# A nanobody against a ParE-like toxin domain

A glutamate juts from a strand of our target, the ParE-like domain of a type II toxin-antitoxin protein from Campylobacterales, and our starting nanobody gathers three residues around it.

The target: MIFKEEFHPKIKSDLKQIDKGVVEKIKILHLNNILQDPCRYEPLKGSLSNLYSYHFRENKVEYRIAYEVKEETVIFYYMIGKRENLYKNIETRI

The starting nanobody: QVQLQESGGGLVQAGGSLRLSCAASGRTFSDLIMGWFRQAPGKEREFVAAISSGGRFTYDADSVKGRFAISRDNAKNTVYLQMNSLKPEDTAVYYCAAGYTSFLPDDESYYVYWGQGTQVTVSS

Here is the predicted structure of the unmutated complex.
Amino acid sequence: MIFKEEFHPKIKSDLKQIDKGVVEKIKILHLNNILQDPCRYEPLKGSLSNLYSYHFRENKVEYRIAYEVKEETVIFYYMIGKRENLYKNIETRI
Amino acid sequence: QVQLQESGGGLVQAGGSLRLSCAASGRTFSDLIMGWFRQAPGKEREFVAAISSGGRFTYDADSVKGRFAISRDNAKNTVYLQMNSLKPEDTAVYYCAAGYTSFLPDDESYYVYWGQGTQVTVSS
Repeated sequence: MIFKEEFHPKIKSDLKQIDKGVVEKIKILHLNNILQDPCRYEPLKGSLSNLYSYHFRENKVEYRIAYEVKEETVIFYYMIGKRENLYKNIETRI
Repeated sequence: QVQLQESGGGLVQAGGSLRLSCAASGRTFSDLIMGWFRQAPGKEREFVAAISSGGRFTYDADSVKGRFAISRDNAKNTVYLQMNSLKPEDTAVYYCAAGYTSFLPDDESYYVYWGQGTQVTVSS
């Protein structure tokens, strides 16, 4: 199955706050890891448990990619950012 | 394979409106991210707007935000660009495009299918 990938519009601003070298790694490595097995990663807590959090570390910084899997064919990405920003901001995007 | 055909271009006075249509033929229009790009003479092609496959998300270039609205009708396999408050700087050939991801919706390399373009001319 091929997944379609759809990104929340505010991810554009998320990426502007991330080093360009790390954005390239997100593009060529981390998004592909998610596509290989999107349901293998950690669900978020509580009312957000239908979302997943992919974790990675680049240049000693902890990052999170928050996303949802719909109908086993579509991945909706809500946020890409540093670990400390995820829980602070994600509810405004759901 | 998907074929895209734009229509609705033409000559309009500044401040006016136009609605572009892009009809898709072939399979699975409802699976595609749809976008509009434009190219003015002597300039590089630039992103205008895009819409997710279900229509949940829209993406607009800053230069057209608030003036242009992208929409789609999956039953008719058609995407639209409503252009209001047109300016002479909006004069360009407008291209419809389709792809499978909206990671960077303004990145042309993510769009796999392209139409031939329709001319929009805005007179002052």

That glutamate is Glu6. The binder's CDR1 and CDR2 meet it, while CDR3 hydrogen-bonds along the same strand and reaches the neighbouring helices. Numbering is sequential along each chain, rather than by an antibody scheme. Every structure here is computed, and every effect on binding is a prediction from the modelled interface, not a measurement.

## Round 1: Positions 52, 56 and 103

We swap Ser52 to Glu and Arg56 to Val in CDR2, and Phe103 to Leu in CDR3. Predicted binding is reduced, and no reliable pose emerges. Originally, these residues meet the target's Glu6, Tyr78 and a largely hydrophobic patch, respectively. A second acid beside Glu6 may be repelled, but we cannot single out one swap.

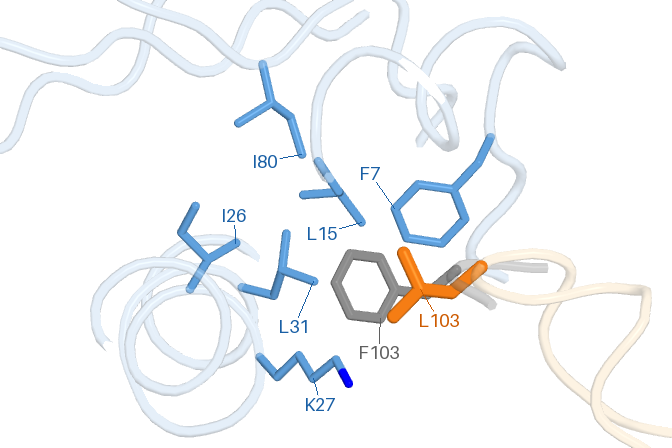
Phe103 to Leu near target Phe7, Leu15 and Leu31, with the old side chain gray, the new one orange and target residues blue. These views use one predicted model apiece and draw its polar contacts as dashes; the description keeps to bonds found in a majority of the models.

## Round 2: Position 103

With Phe103 to Leu alone, predicted binding is essentially unchanged. Leucine keeps the target's Phe7, Leu15 and Lys27 but loses Ile26 and Leu31. The patch apparently accepts a smaller hydrophobe, which casts suspicion on the previous CDR2 swaps. We keep the starting design.

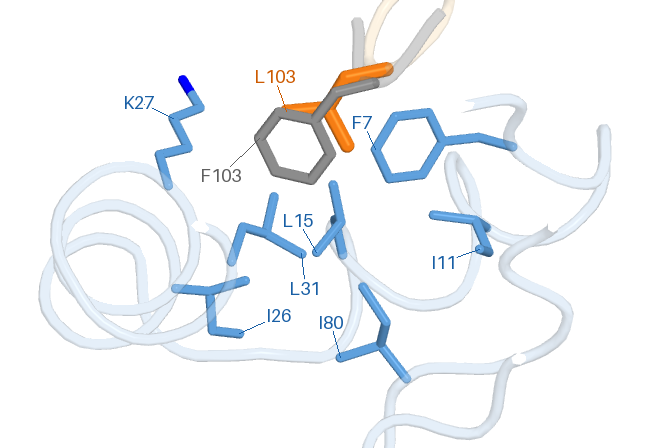
Phe103 to Leu beside target Phe7, Leu15, Ile26, Lys27 and Leu31.

## Round 3: Position 54

Swap Gly54 to Ser in CDR2, and the nanobody is predicted to bind much more tightly. Glycine only grazes the target's Glu6, whereas serine hydrogen-bonds to it through both backbone and hydroxyl, plausibly anchoring the loop. The binder's Tyr110 also gains a hydrogen bond to target Lys27. This becomes the best design so far.

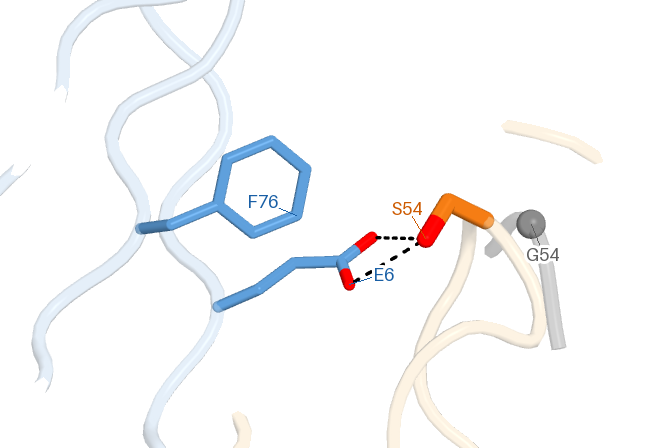
Gly54 to Ser beside target Glu6 and Phe76.

## Round 4: Position 53

Next door, Ser53 to Trp reduces predicted binding. Tryptophan retains a hydrogen bond to the target's Glu6, adds one to the Glu5 backbone, and lies against Lys4, Glu6 and Val74. Yet the binder's Ser52, Arg56 and Phe57 each lose a contact, suggesting that the ring displaces its own loop. Ser53 stays.

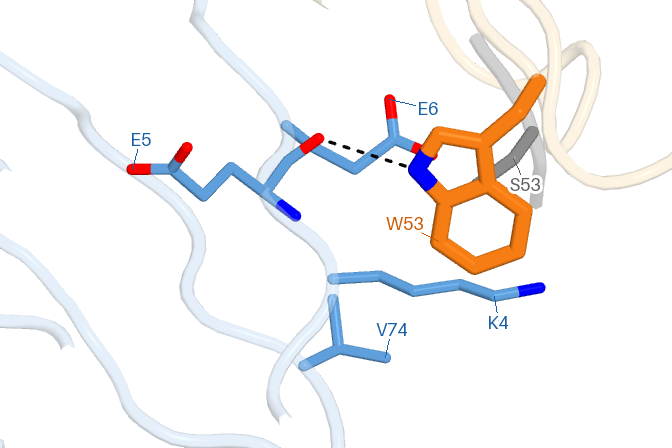
Ser53 to Trp among target Lys4, Glu5, Glu6 and Val74.

## Round 5: Positions 52, 53 and 103

Now we combine Ser52 to Gly, Ser53 to Trp and Phe103 to Met, and predicted binding is improved. Gly52 gives up serine's hydrogen bond to the target's Glu6, but the backbones of binder Trp53 and Phe57 now bond to that glutamate. Met103 holds target Phe7, Leu15 and Lys27, releasing Leu31. Glycine may let the loop settle, although the credit belongs to the trio. We carry all three forward.

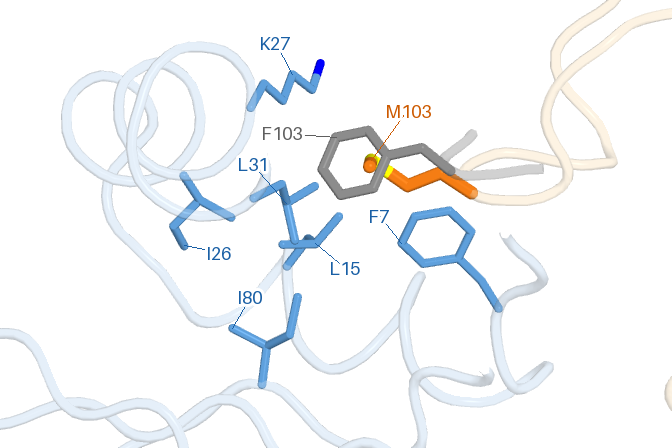
Phe103 to Met near target Phe7, Leu15, Lys27 and Leu31.

## Round 6: Positions 52, 54 and 102

Gly52 to Val and Ser54 to Pro, with Ser102 to Arg in CDR3, sharply reduce predicted binding. The complex has no dependable model. Proline cannot donate Ser54's hydrogen bonds to target Glu6, valine may crowd the loop, and arginine may disrupt Ser102's bond to the target's Phe7 backbone. Any could contribute, and we keep none.

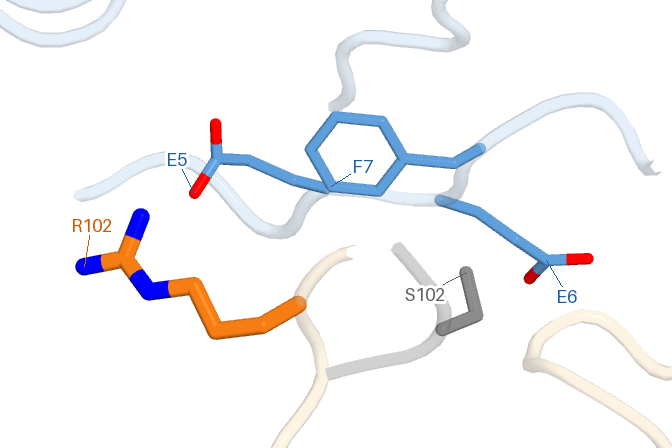
Ser102 to Arg, laid onto the earlier design's pose, beside target Glu5, Glu6 and Phe7.

## Round 7: Position 56

With Arg56 to Met in CDR2, the design is predicted to bind more weakly. Arginine forms a salt bridge with the target's Glu68 and a hydrogen bond with Tyr78, while methionine keeps only the contact with Phe76. Those polar links seem to outweigh arginine's closeness to the positive target Lys70, so it stays.

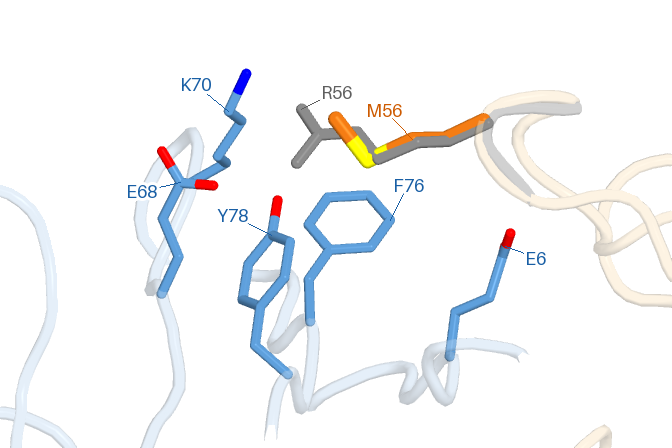
Arg56 to Met near target Glu68, Lys70, Phe76 and Tyr78.

## Round 8: Position 54

Ser54 to Ala lowers predicted binding. Alanine retains the backbone bond to the target's Glu6 and the contact with Phe76, but lacks the side-chain bond, and binder Trp53 loses its own backbone bond to Glu6. The hydroxyl appears to matter, and we keep it.

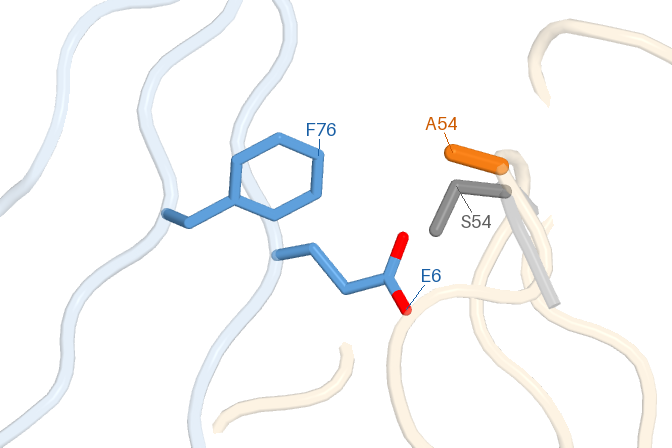
Ser54 to Ala beside target Glu6 and Phe76.

## Round 9: Position 54

For Ser54 to Leu, the predicted loss of binding is large. Leucine also lacks the hydroxyl, and it touches target Val74 instead of Phe76, while binder Trp53 loses its bond to the target's Glu5 backbone. Bulk probably compounds the missing hydrogen bond. Serine remains.

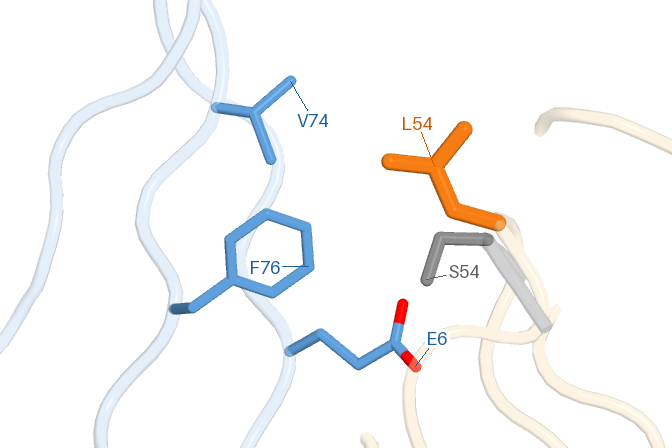
Ser54 to Leu near target Glu6, Val74 and Phe76.

## Round 10: Position 53

Reverting Trp53 to Ser leaves predicted binding about the same. Serine gives up the ring's contacts with the target's Lys4 and Val74 but bonds to Glu6 through backbone and side chain, perhaps compensating. We retain tryptophan, though it seems dispensable.

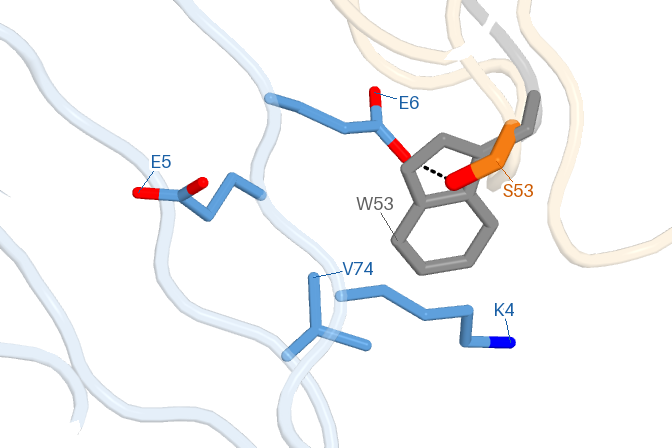
Trp53 to Ser among target Lys4, Glu5, Glu6 and Val74.

## Round 11: Position 52

Gly52 to Arg is predicted to bind far more weakly, with no trustworthy pose. Glycine hardly touches the target's Glu6, and a positive charge might look like a natural partner for that acid. Most likely there is no room for it. We stay with glycine.

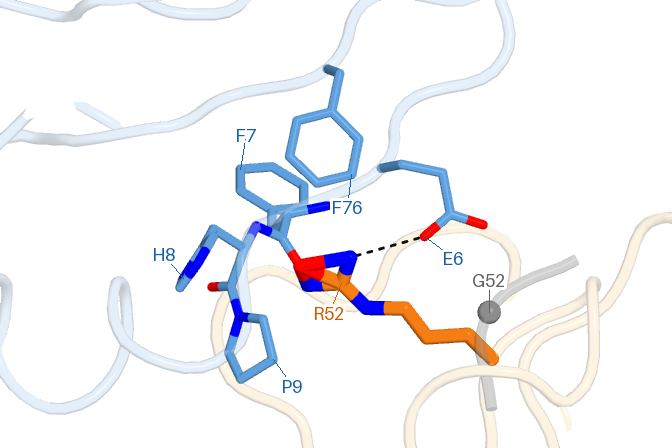
Gly52 to Arg near target Glu6, Phe7, His8, Pro9 and Phe76.

## Round 12: Positions 103, 104 and 106

In CDR3, we swap Met103 to Phe, Leu104 to Asp and Asp106 to Asn. Predicted binding is effectively unchanged. Phenylalanine regains the target's Leu31, and the salt bridge to target Lys12 moves from binder position 106 to 104. This looks like an even trade, and the best design so far stands.

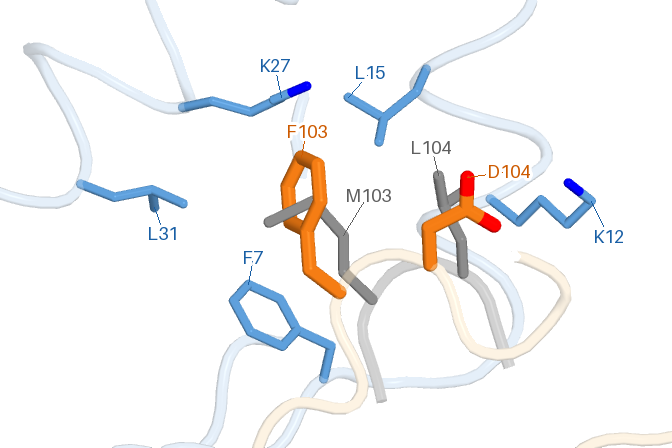
Met103 to Phe and Leu104 to Asp near target Phe7, Lys12, Leu15, Lys27 and Leu31.

## Round 13: Positions 31, 57 and 103

Asp31 to Trp in CDR1, Phe57 to His in CDR2 and Met103 to Ile in CDR3 greatly reduce predicted binding. No convincing pose remains. Tryptophan cannot make Asp31's salt bridge to the target's Lys4. Histidine is smaller and more polar than Phe57, which spans target Glu6 through Pro9, Phe76 and Tyr78. Branched isoleucine may fit the hydrophobic patch differently. We cannot apportion the loss, and drop all three.

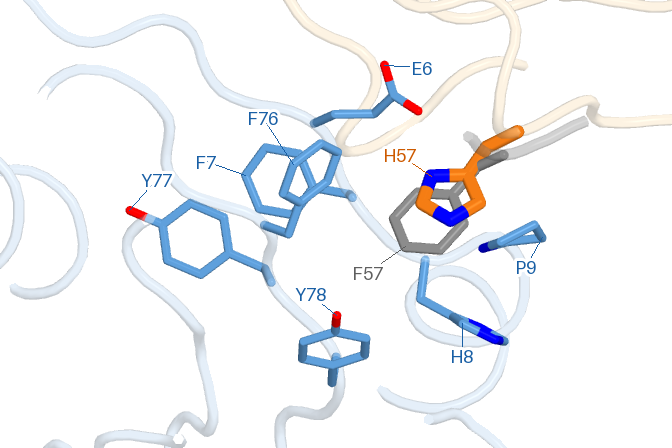
Phe57 to His among target Glu6, Phe7, His8, Pro9, Phe76 and Tyr78.

## Round 14: Position 59

After Tyr59 to Leu in CDR2, predicted binding falls steeply. Both residues rest against the target's Pro9, but only tyrosine hydrogen-bonds to the Phe7 backbone. Hydrophobic contact alone seems insufficient here, so tyrosine stays.

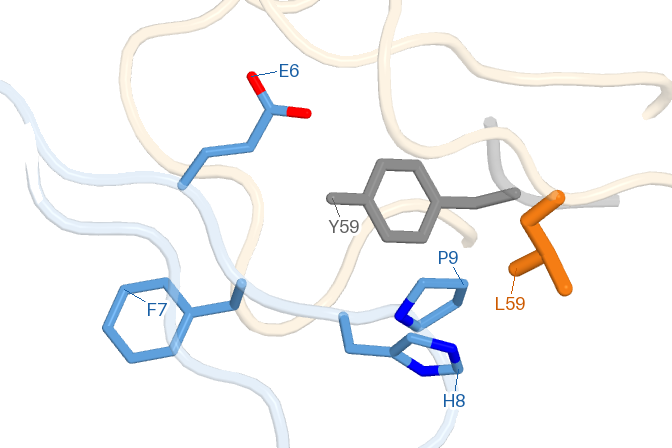
Tyr59 to Leu beside target Phe7, His8 and Pro9.

## Round 15: Position 52

Restoring the original residue, Gly52 to Ser, is predicted to weaken binding greatly. Serine gains a hydrogen bond to the target's Glu6, but binder Trp53 loses its backbone bond to that glutamate, Ser54 leaves target Phe76, and Arg56 loses target Glu68. With Trp53 alongside, even a small side chain seems to unsettle the loop. Glycine stays, and now looks important to round 5's gain.

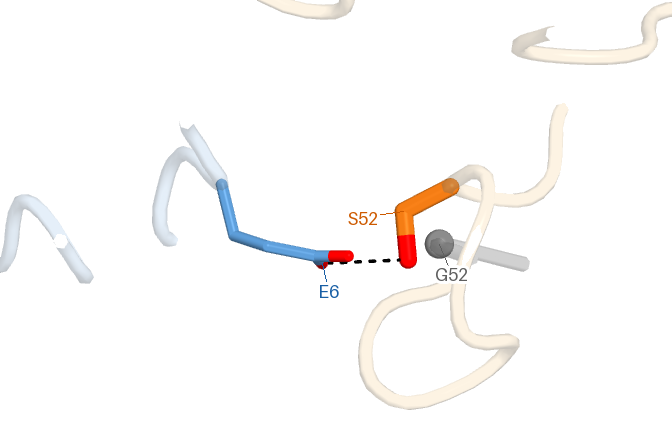
Gly52 to Ser beside target Glu6.

## Round 16: Position 33

With Ile33 to Leu in CDR1, the nanobody is predicted to bind more tightly. Although Ile33 touches target Glu6 in the starting design, neither residue now makes a lasting target contact, so contacts do not explain the gain. We carry leucine forward.

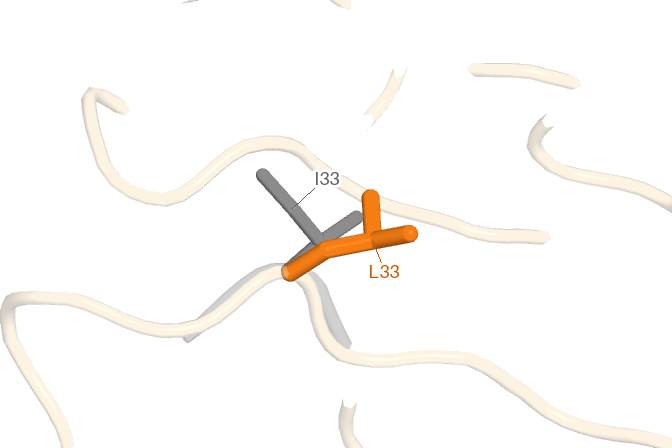
Ile33 to Leu, with no target residue close enough to draw.

## Round 17: Position 30

Ser30 to Thr in CDR1 leaves predicted binding about where it was. Both residues bond to the target's Lys4 through their backbone, which presumably makes the extra methyl unimportant. We keep serine.

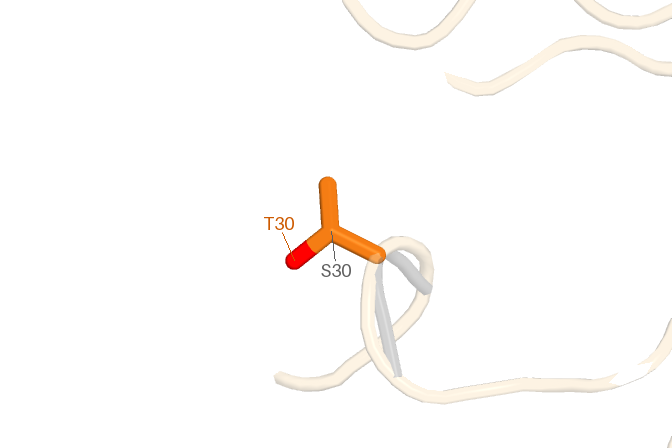
Ser30 to Thr, with no target residue close enough to draw.

## What this target wants

The best design overall carries Ile33 to Leu, Ser52 to Gly, Ser53 to Trp, Gly54 to Ser and Phe103 to Met. It is predicted to bind much more tightly than the start, with a confidently modelled interface.

Its sequence: QVQLQESGGGLVQAGGSLRLSCAASGRTFSDLLMGWFRQAPGKEREFVAAIGWSGRFTYDADSVKGRFAISRDNAKNTVYLQMNSLKPEDTAVYYCAAGYTSMLPDDESYYVYWGQGTQVTVSS

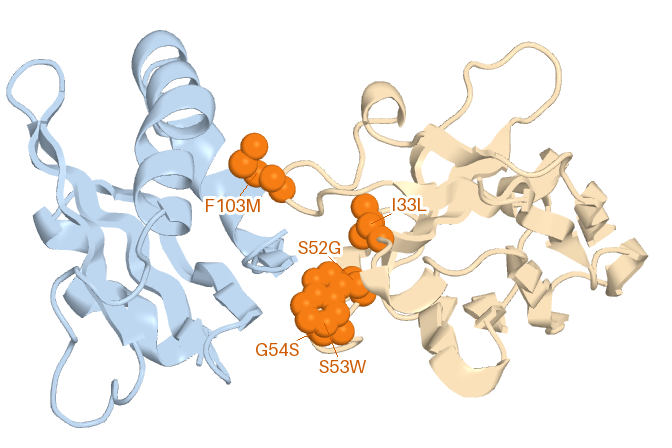
The final complex, with the target pale blue, the binder pale orange and side chains that differ from the start as orange spheres.

The predictions favor a CDR2 loop that surrounds the target's Glu6 with hydrogen bonds: glycine at binder position 52, a small hydroxyl at 54, and either tryptophan or serine at 53. They also favor Arg56 reaching target Glu68 and Tyr78, Tyr59 bonding to the target's Phe7 backbone, and leucine at 33.

Binder position 103 appears to accept phenylalanine, leucine or methionine against target Phe7 and Leu15. The binder's Phe57, Ser102 and acids facing target Lys4 and Lys12 complete the modelled interface, though none is tested alone.

The predictions argue against bulk at 52, or even serine there beside Trp53, and against trading the polar groups at 54, 56 or 59 for purely hydrophobic side chains.